Client: The target is an ArnR1-like winged helix-turn-helix domain-containing protein from the TACK group.

Target sequence: MTQKRSRLEIYLDVLRAIRKGVNKPTRIMYKTNLSWKPLQEILESMTSQEIIKKIEVNKRKKYVITEKGLNVLRYFEEMMELINIEH

Starting minibinder: SDEEIIRAFTREVNEIVEAAKEASEEAKSGKISKEEKKKVIDQLILNLLVLFAEFPEQVKKEFPGDSAKAERIISRALREAARAFIELERLRQ

Consultant: All structures and binding effects here are inferred by computation, not observed.

Client: What do the binder mutations Leu48Met, Glu54Asn and Leu78Asp do?

Consultant: They are predicted to be very harmful. Leu78, in the binder's third helix, rests against target Glu78, Met79 and Leu82, while aspartate only grazes target Tyr75. A charge probably suits that largely greasy patch poorly. Asn54 also trades a salt bridge to target Lys68 for a hydrogen bond, and the binder shifts.

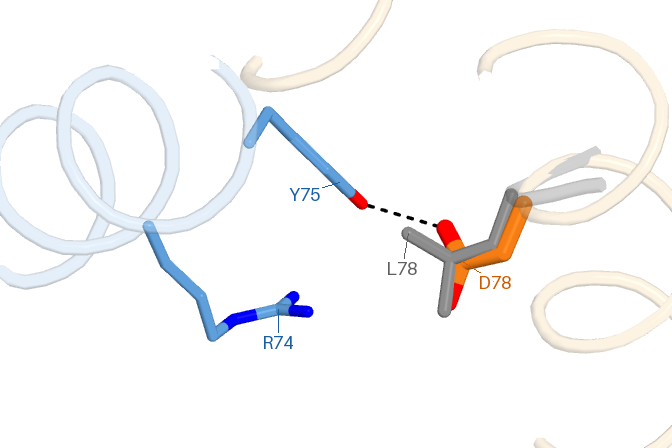
Leu78Asp near target Arg74 and Tyr75, with the old binder overlaid on the new pose, the old side chain gray, the new orange and target residues blue. Here and below, any dashes link polar atoms that lie close in one sampled model; a bond that most other predictions lack is treated as absent in the text.

Client: And Leu46Tyr with Pro56Met?

Consultant: This candidate ranks far worse. Leu46, in the second helix, nestles among target Tyr11, Ser45, Met46 and Gln49. Tyrosine keeps only Ser45, suggesting its ring fits badly, although Met56 may share the blame.

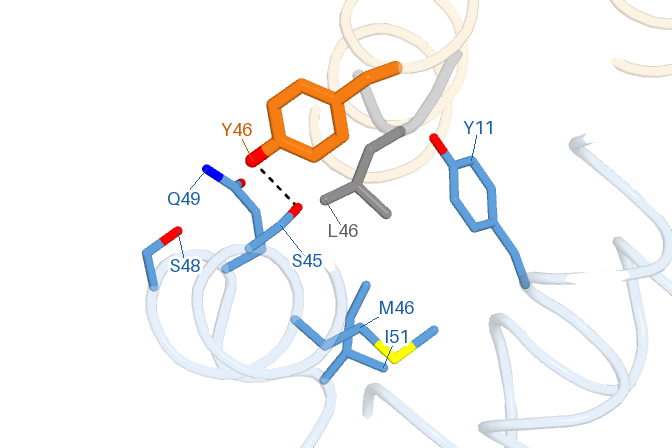
Leu46Tyr beside target Tyr11, Ser45, Met46 and Gln49.

Client: What about Ala53Ser and Ile86Leu?

Consultant: The pair is predicted to bind better and becomes the running best. Serine, still small, keeps alanine's contact with target Val72 and adds Asn71, while binder Glu57 gains a hydrogen bond to target Tyr75. Leu86 loses touch with target Ile83, so the gain may come from around Ser53, though neither mutation is isolated.

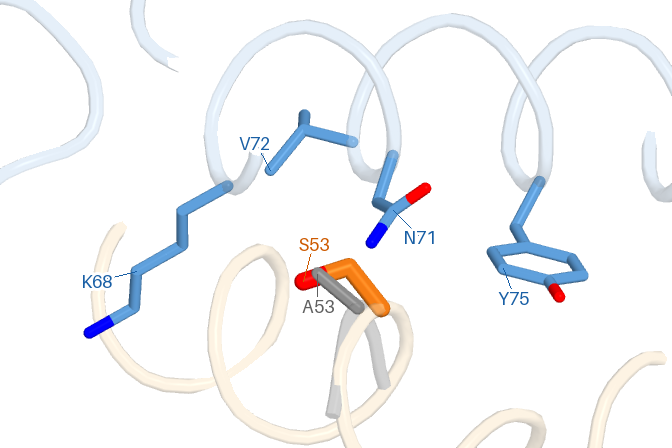
Ala53Ser beside target Asn71, Val72 and Tyr75.

Client: On that design, how do Gln43Lys and Leu46Ile fare?

Consultant: They rank worse. Isoleucine, which branches nearer the backbone than leucine, holds target Tyr11 and Gln49 but misses Ser45 and Met46. Lys43 gives up glutamine's faint contacts in the same area.

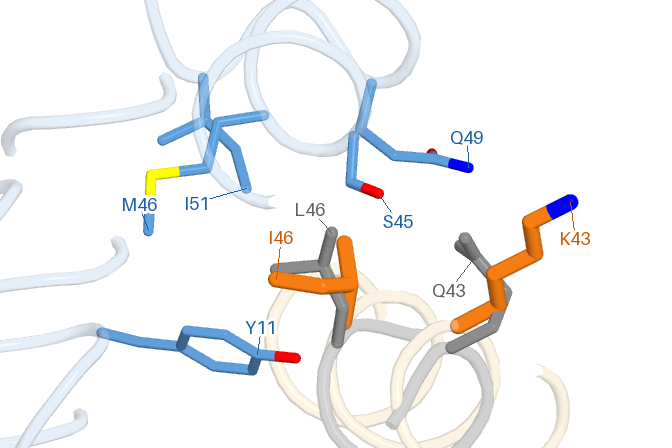
Leu46Ile and Gln43Lys near target Tyr11, Ser45, Met46 and Gln49.

Client: Glu3Arg, Ala27Gly and Phe52Met?

Consultant: These are predicted to be helpful and are carried forward. The first two lie in the first helix, without steady target contact. Met52 meets target Tyr75, Phe76 and Met79 just as phenylalanine does. Its flexibility may let the helix settle, since binder Leu46 and Val50 now reach target Ile51, but credit belongs to the trio.

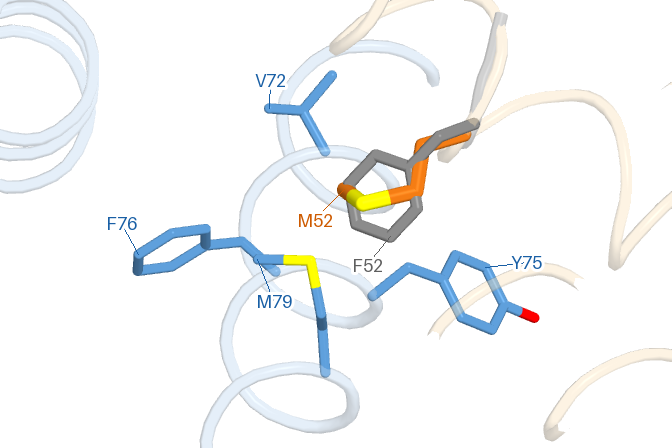
Phe52Met beside target Tyr75, Phe76 and Met79.

Client: What happens with Asp42Ile, Met52Tyr and Glu89Gln?

Consultant: The candidate ranks far worse, and no reliable bound structure emerges. Asp42 forms a salt bridge with target Arg7, and Glu89 hydrogen-bonds to the backbone of target Arg7 and Leu8. Removing both negative charges plausibly loosens that end, and Tyr52 may also fit poorly.

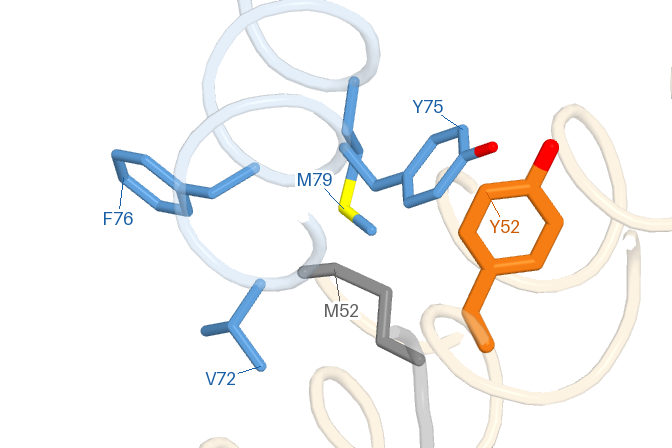
Met52Tyr with target Tyr75, Phe76 and Met79.

Client: Pro56Ile and Glu57Met?

Consultant: They are predicted to be harmless, with no gain, so the running best stays. Ile56 lies against target Tyr75 as proline does. Met57 drops the hydrogen bond to that tyrosine and touches target Asn71 instead, so the bond appears dispensable.

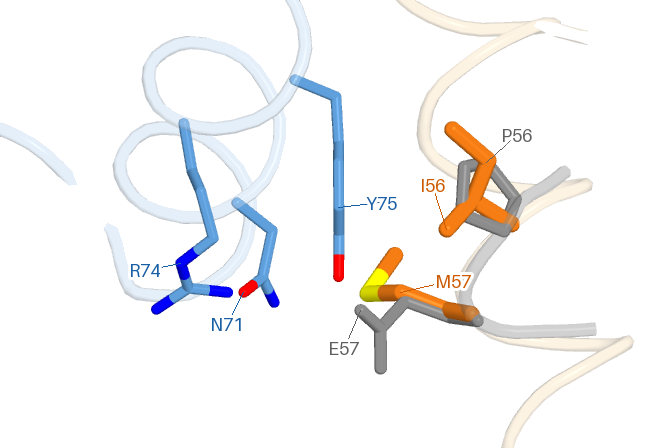
Glu57Met and Pro56Ile near target Asn71 and Tyr75.

Client: How about Leu49Ile, Val50Tyr and Phe85Tyr?

Consultant: Expect a much weaker binder. Tyr85 adds hydrogen bonds to target Ser6 and the Leu8 backbone, but Tyr50 loses valine's contact with target Ile51, and Ile49 exchanges target Leu12 and Val72 for Tyr11 and Phe76. The binder shifts, perhaps to accommodate the larger side chains.

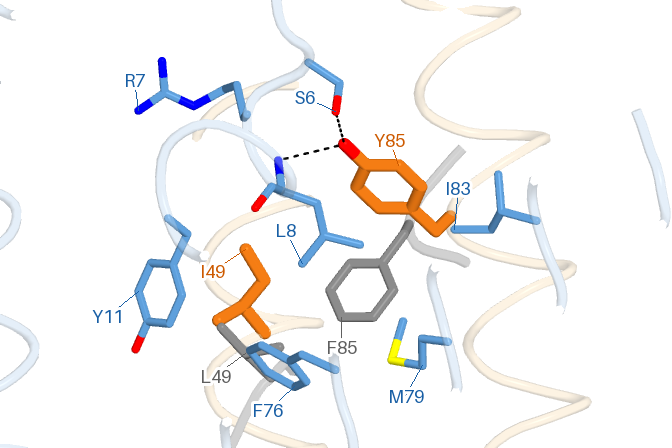
Phe85Tyr and Leu49Ile among target Ser6, Leu8, Tyr11, Phe76 and Met79.

Client: And Val50Tyr paired with Glu57Asn?

Consultant: That also ranks far worse. Tyr50 again misses target Ile51, and neighboring binder Leu46 loses target Gln49 and Ile51. Asn57 lets go of target Tyr75, but that loss is tolerated with Met57, making the bulky Tyr50 the likelier cause.

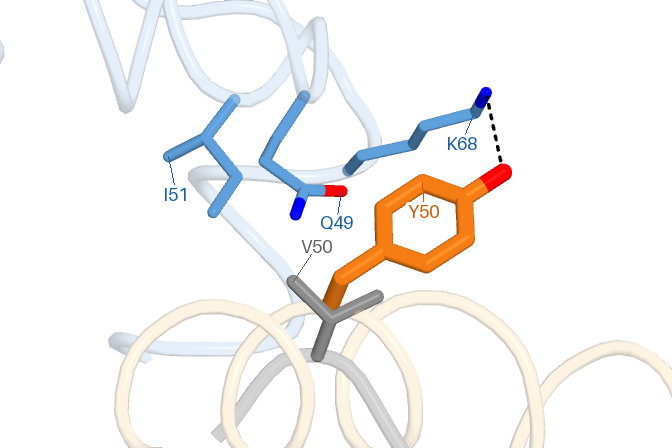
Val50Tyr beside target Gln49, Ile51 and Lys68.

Client: Leu46Met, Ser53Asn and Pro56Gln?

Consultant: Together they are predicted to be very harmful. Met46 loses target Ser45 and Ile51, and the larger Asn53 keeps target Val72 but not Asn71. A new hydrogen bond from Gln56 to target Tyr75 apparently cannot compensate.

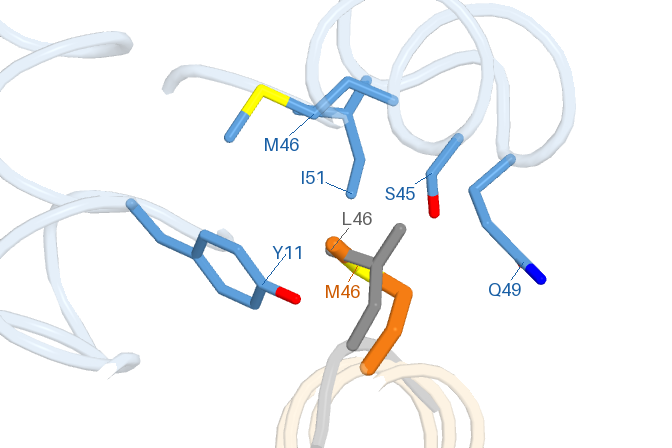
Leu46Met among target Tyr11, Ser45, Met46, Gln49 and Ile51.

Client: What of Leu46Phe, Phe85Tyr and Arg92Trp?

Consultant: This candidate is predicted to bind far worse. Phe46 keeps all of leucine's partners, Tyr85 hydrogen-bonds to the backbone of target Arg7 and Leu8, and Trp92 lies against that arginine. Those contacts don't explain the drop. The added bulk may displace binder Asp42, which loses its backbone hydrogen bond to target Tyr11.

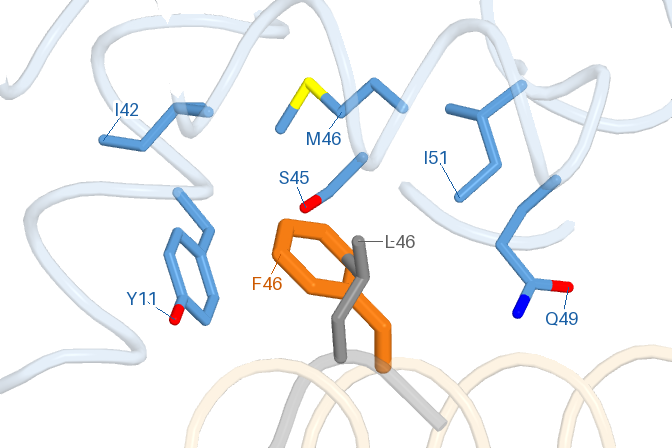
Leu46Phe among target Tyr11, Ser45, Met46, Gln49 and Ile51.

Client: Suppose Leu46Met comes with Glu89Asp.

Consultant: It ranks about the same and is not kept. Met46 still reaches target Tyr11, Met46 and Gln49, while the shorter Asp89 loses glutamate's hydrogen bonds to the target backbone. Both seem tolerable, which points to Asn53 or Gln56 in the earlier Leu46Met candidate.

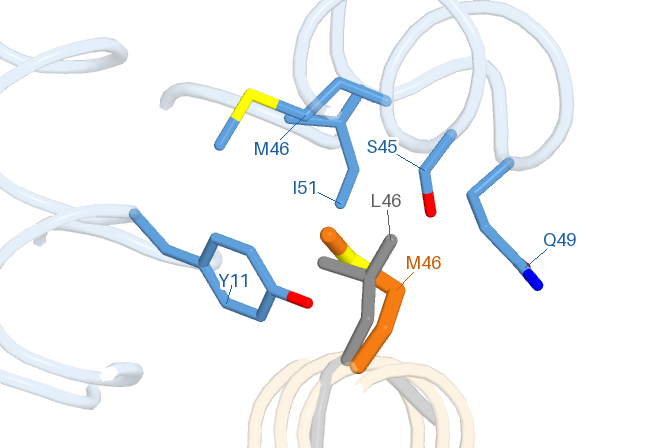
Leu46Met with target Tyr11, Met46 and Gln49.

Client: Asp42Phe and Met52Trp?

Consultant: They rank far worse, leaving the binder's placement uncertain. Phenylalanine cannot form the salt bridge to target Arg7, and tryptophan may be too large beside target Tyr75, Phe76 and Met79. Positions 42 and 52 again change together, so their effects cannot be separated.

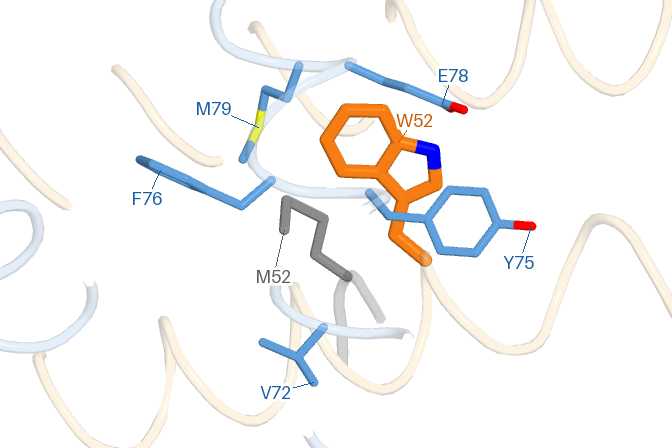
Met52Trp with target Tyr75, Phe76 and Met79.

Client: How do Glu57Met, Leu78Ile and Arg92Lys compare?

Consultant: A much weaker binder is expected. Ile78 leaves target Glu78, Met79 and Leu82 for Tyr75. Lys92 loses contact with target Arg7, and binder Asp42 loses its salt bridge there. Since Met57 is tolerated elsewhere, I suspect the other two, particularly the altered shape at 78.

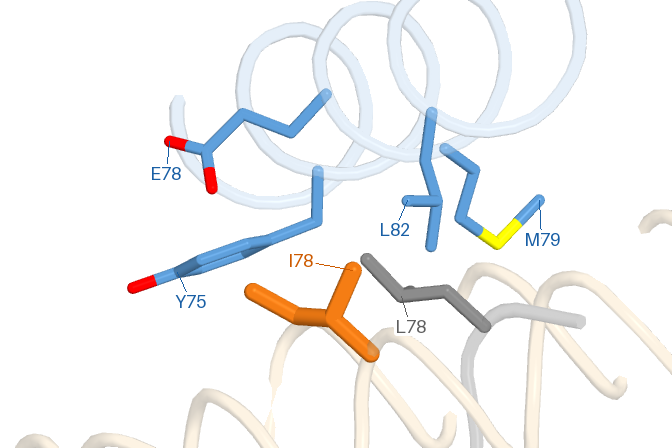
Leu78Ile near target Tyr75, Glu78, Met79 and Leu82.

Client: Arg79Trp, Glu89Asp and Arg92Asp?

Consultant: These are predicted to be harmful. Trp79 trades a salt bridge with target Glu86 for nonpolar contact with target Leu82 and Ile83. Both aspartates only brush target Arg7, so replacing the like-charged Arg92 brings no new salt bridge, perhaps because aspartate is too short.

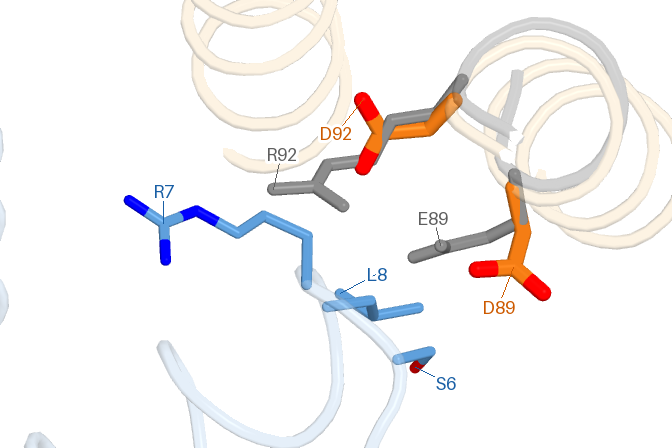
Glu89Asp and Arg92Asp near target Ser6, Arg7 and Leu8.

Client: What about Val50Asn, Ser53Trp and Glu57Ser?

Consultant: The candidate ranks far worse. Trp53 reaches target Ile51, Val72 and Phe76, but polar Asn50 loses Ile51 and Ser57 loses target Tyr75. Binder Asp42 and Ile45 also lose contacts with target Tyr11, as though the large ring levers the helix away.

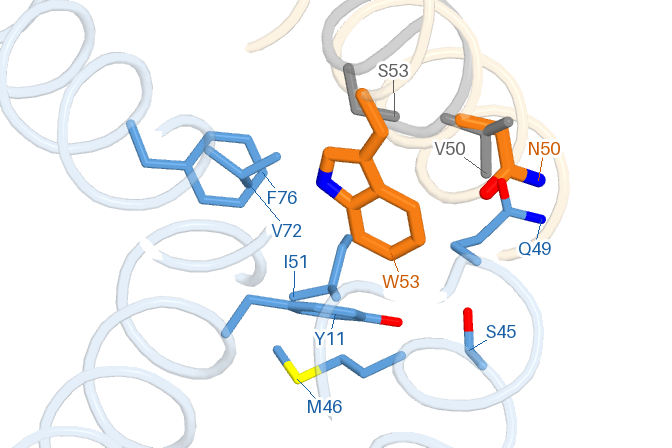
Ser53Trp and Val50Asn near target Gln49, Ile51, Val72 and Phe76, with the old binder overlaid on the new pose.

Client: Lys39Asp, Gln43Met and Ser53Ile?

Consultant: They are predicted to bind far worse. Asp39 and Met43 give up light contacts. Ile53 touches target Gln49, Ile51, Val72 and Phe76, but the binder moves and again loses contacts with target Tyr11. Extra bulk at 53 seems to cost contacts elsewhere.

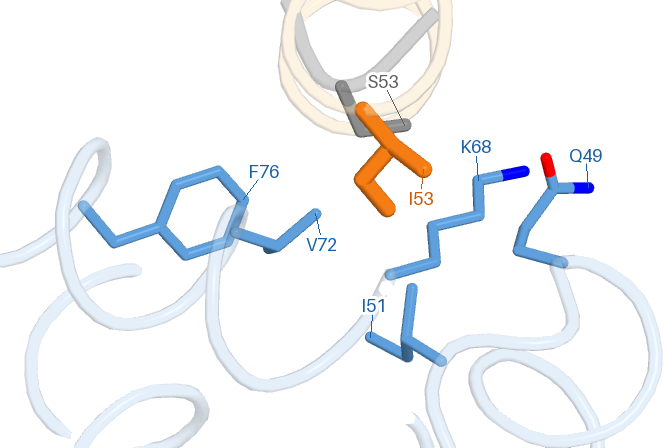
Ser53Ile near target Gln49, Ile51, Val72 and Phe76, with the old binder overlaid on the new pose.

Client: Leu46Ile, Ser53Ala and Leu78Phe?

Consultant: That combination ranks worse. Ile46 again covers less of the target than leucine, Ala53 gives back the contact with target Asn71, and Phe78 swaps target Leu82 for Tyr75. Any of these could contribute.

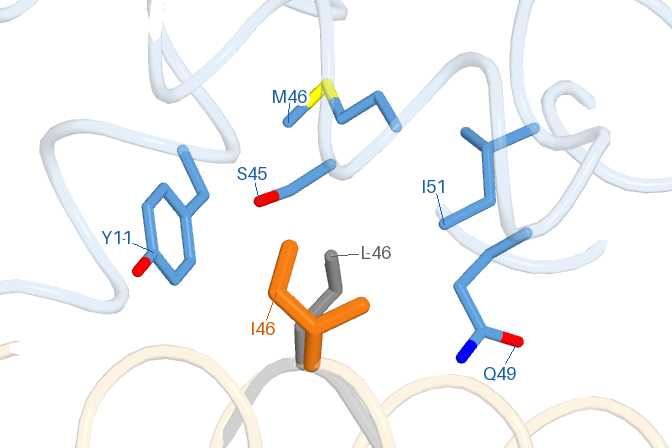
Leu46Ile among target Tyr11, Ser45, Met46, Gln49 and Ile51.

Client: And Gln43Glu, Ser67Gln and Phe85Ala?

Consultant: This is expected to be a stronger binder and becomes the running best. Where glutamine only skims the surface, Glu43 hydrogen-bonds to target Ser45 and Gln49, both suitable donors for a carboxylate. Ala85 still touches target Leu8 and Met79, so the ring seems unnecessary. Gln67 makes no steady contact. The new bonds are a plausible cause, though not isolated.

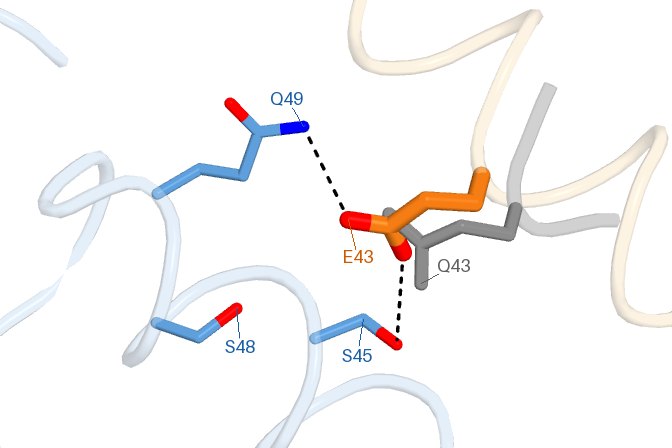
Gln43Glu beside target Ser45, Ser48 and Gln49.

Client: Which design is best overall?

Consultant: That one, which ranks far better than the start and has a confidently predicted interface. It carries Glu3Arg, Ala27Gly, Gln43Glu, Phe52Met, Ala53Ser, Ser67Gln, Phe85Ala and Ile86Leu.

Its sequence: SDREIIRAFTREVNEIVEAAKEASEEGKSGKISKEEKKKVIDELILNLLVLMSEFPEQVKKEFPGDQAKAERIISRALREAARAALELERLRQ

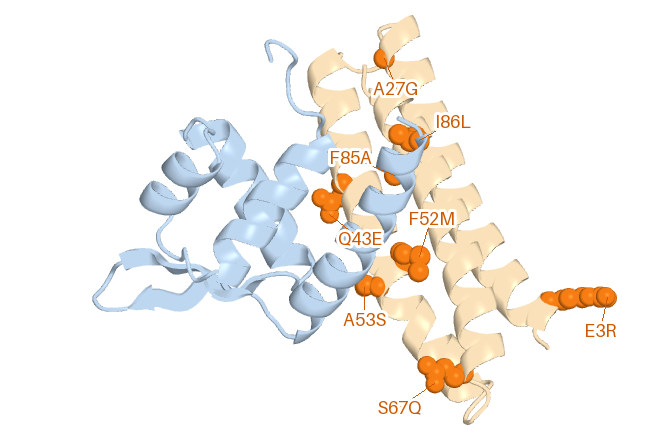
The final complex, with the target pale blue, the binder pale orange and side chains that differ from the start as orange spheres.

Client: So what does this target want from a binder?

Consultant: The predictions favor moderately sized nonpolar side chains along the binder's second and third helices: Ile45 and Leu46 against target Tyr11, Leu49 against Phe76 and Met79, Val50 against Ile51, and Leu78 against Glu78 and Met79. Methionine is tolerated at 46 and features at 52 in the best design, though without steady target contact there. Small residues suit 53, facing target Val72, and 85, facing target Leu8.

Around that core they favor acidic groups: Asp42 for target Arg7, Glu43 for target Ser45 and Gln49, and Glu89 for the target's Arg7 and Leu8 backbone, although aspartate is tolerated at 89.

They disfavor aromatic rings at 46 and 50, anything larger than serine at 53, tyrosine at 85, replacing Leu78, and losing Asp42 while enlarging Met52. These warnings rest on combined mutations, but repeatedly a bigger side chain gains local contacts while the helix loses its modelled fit elsewhere.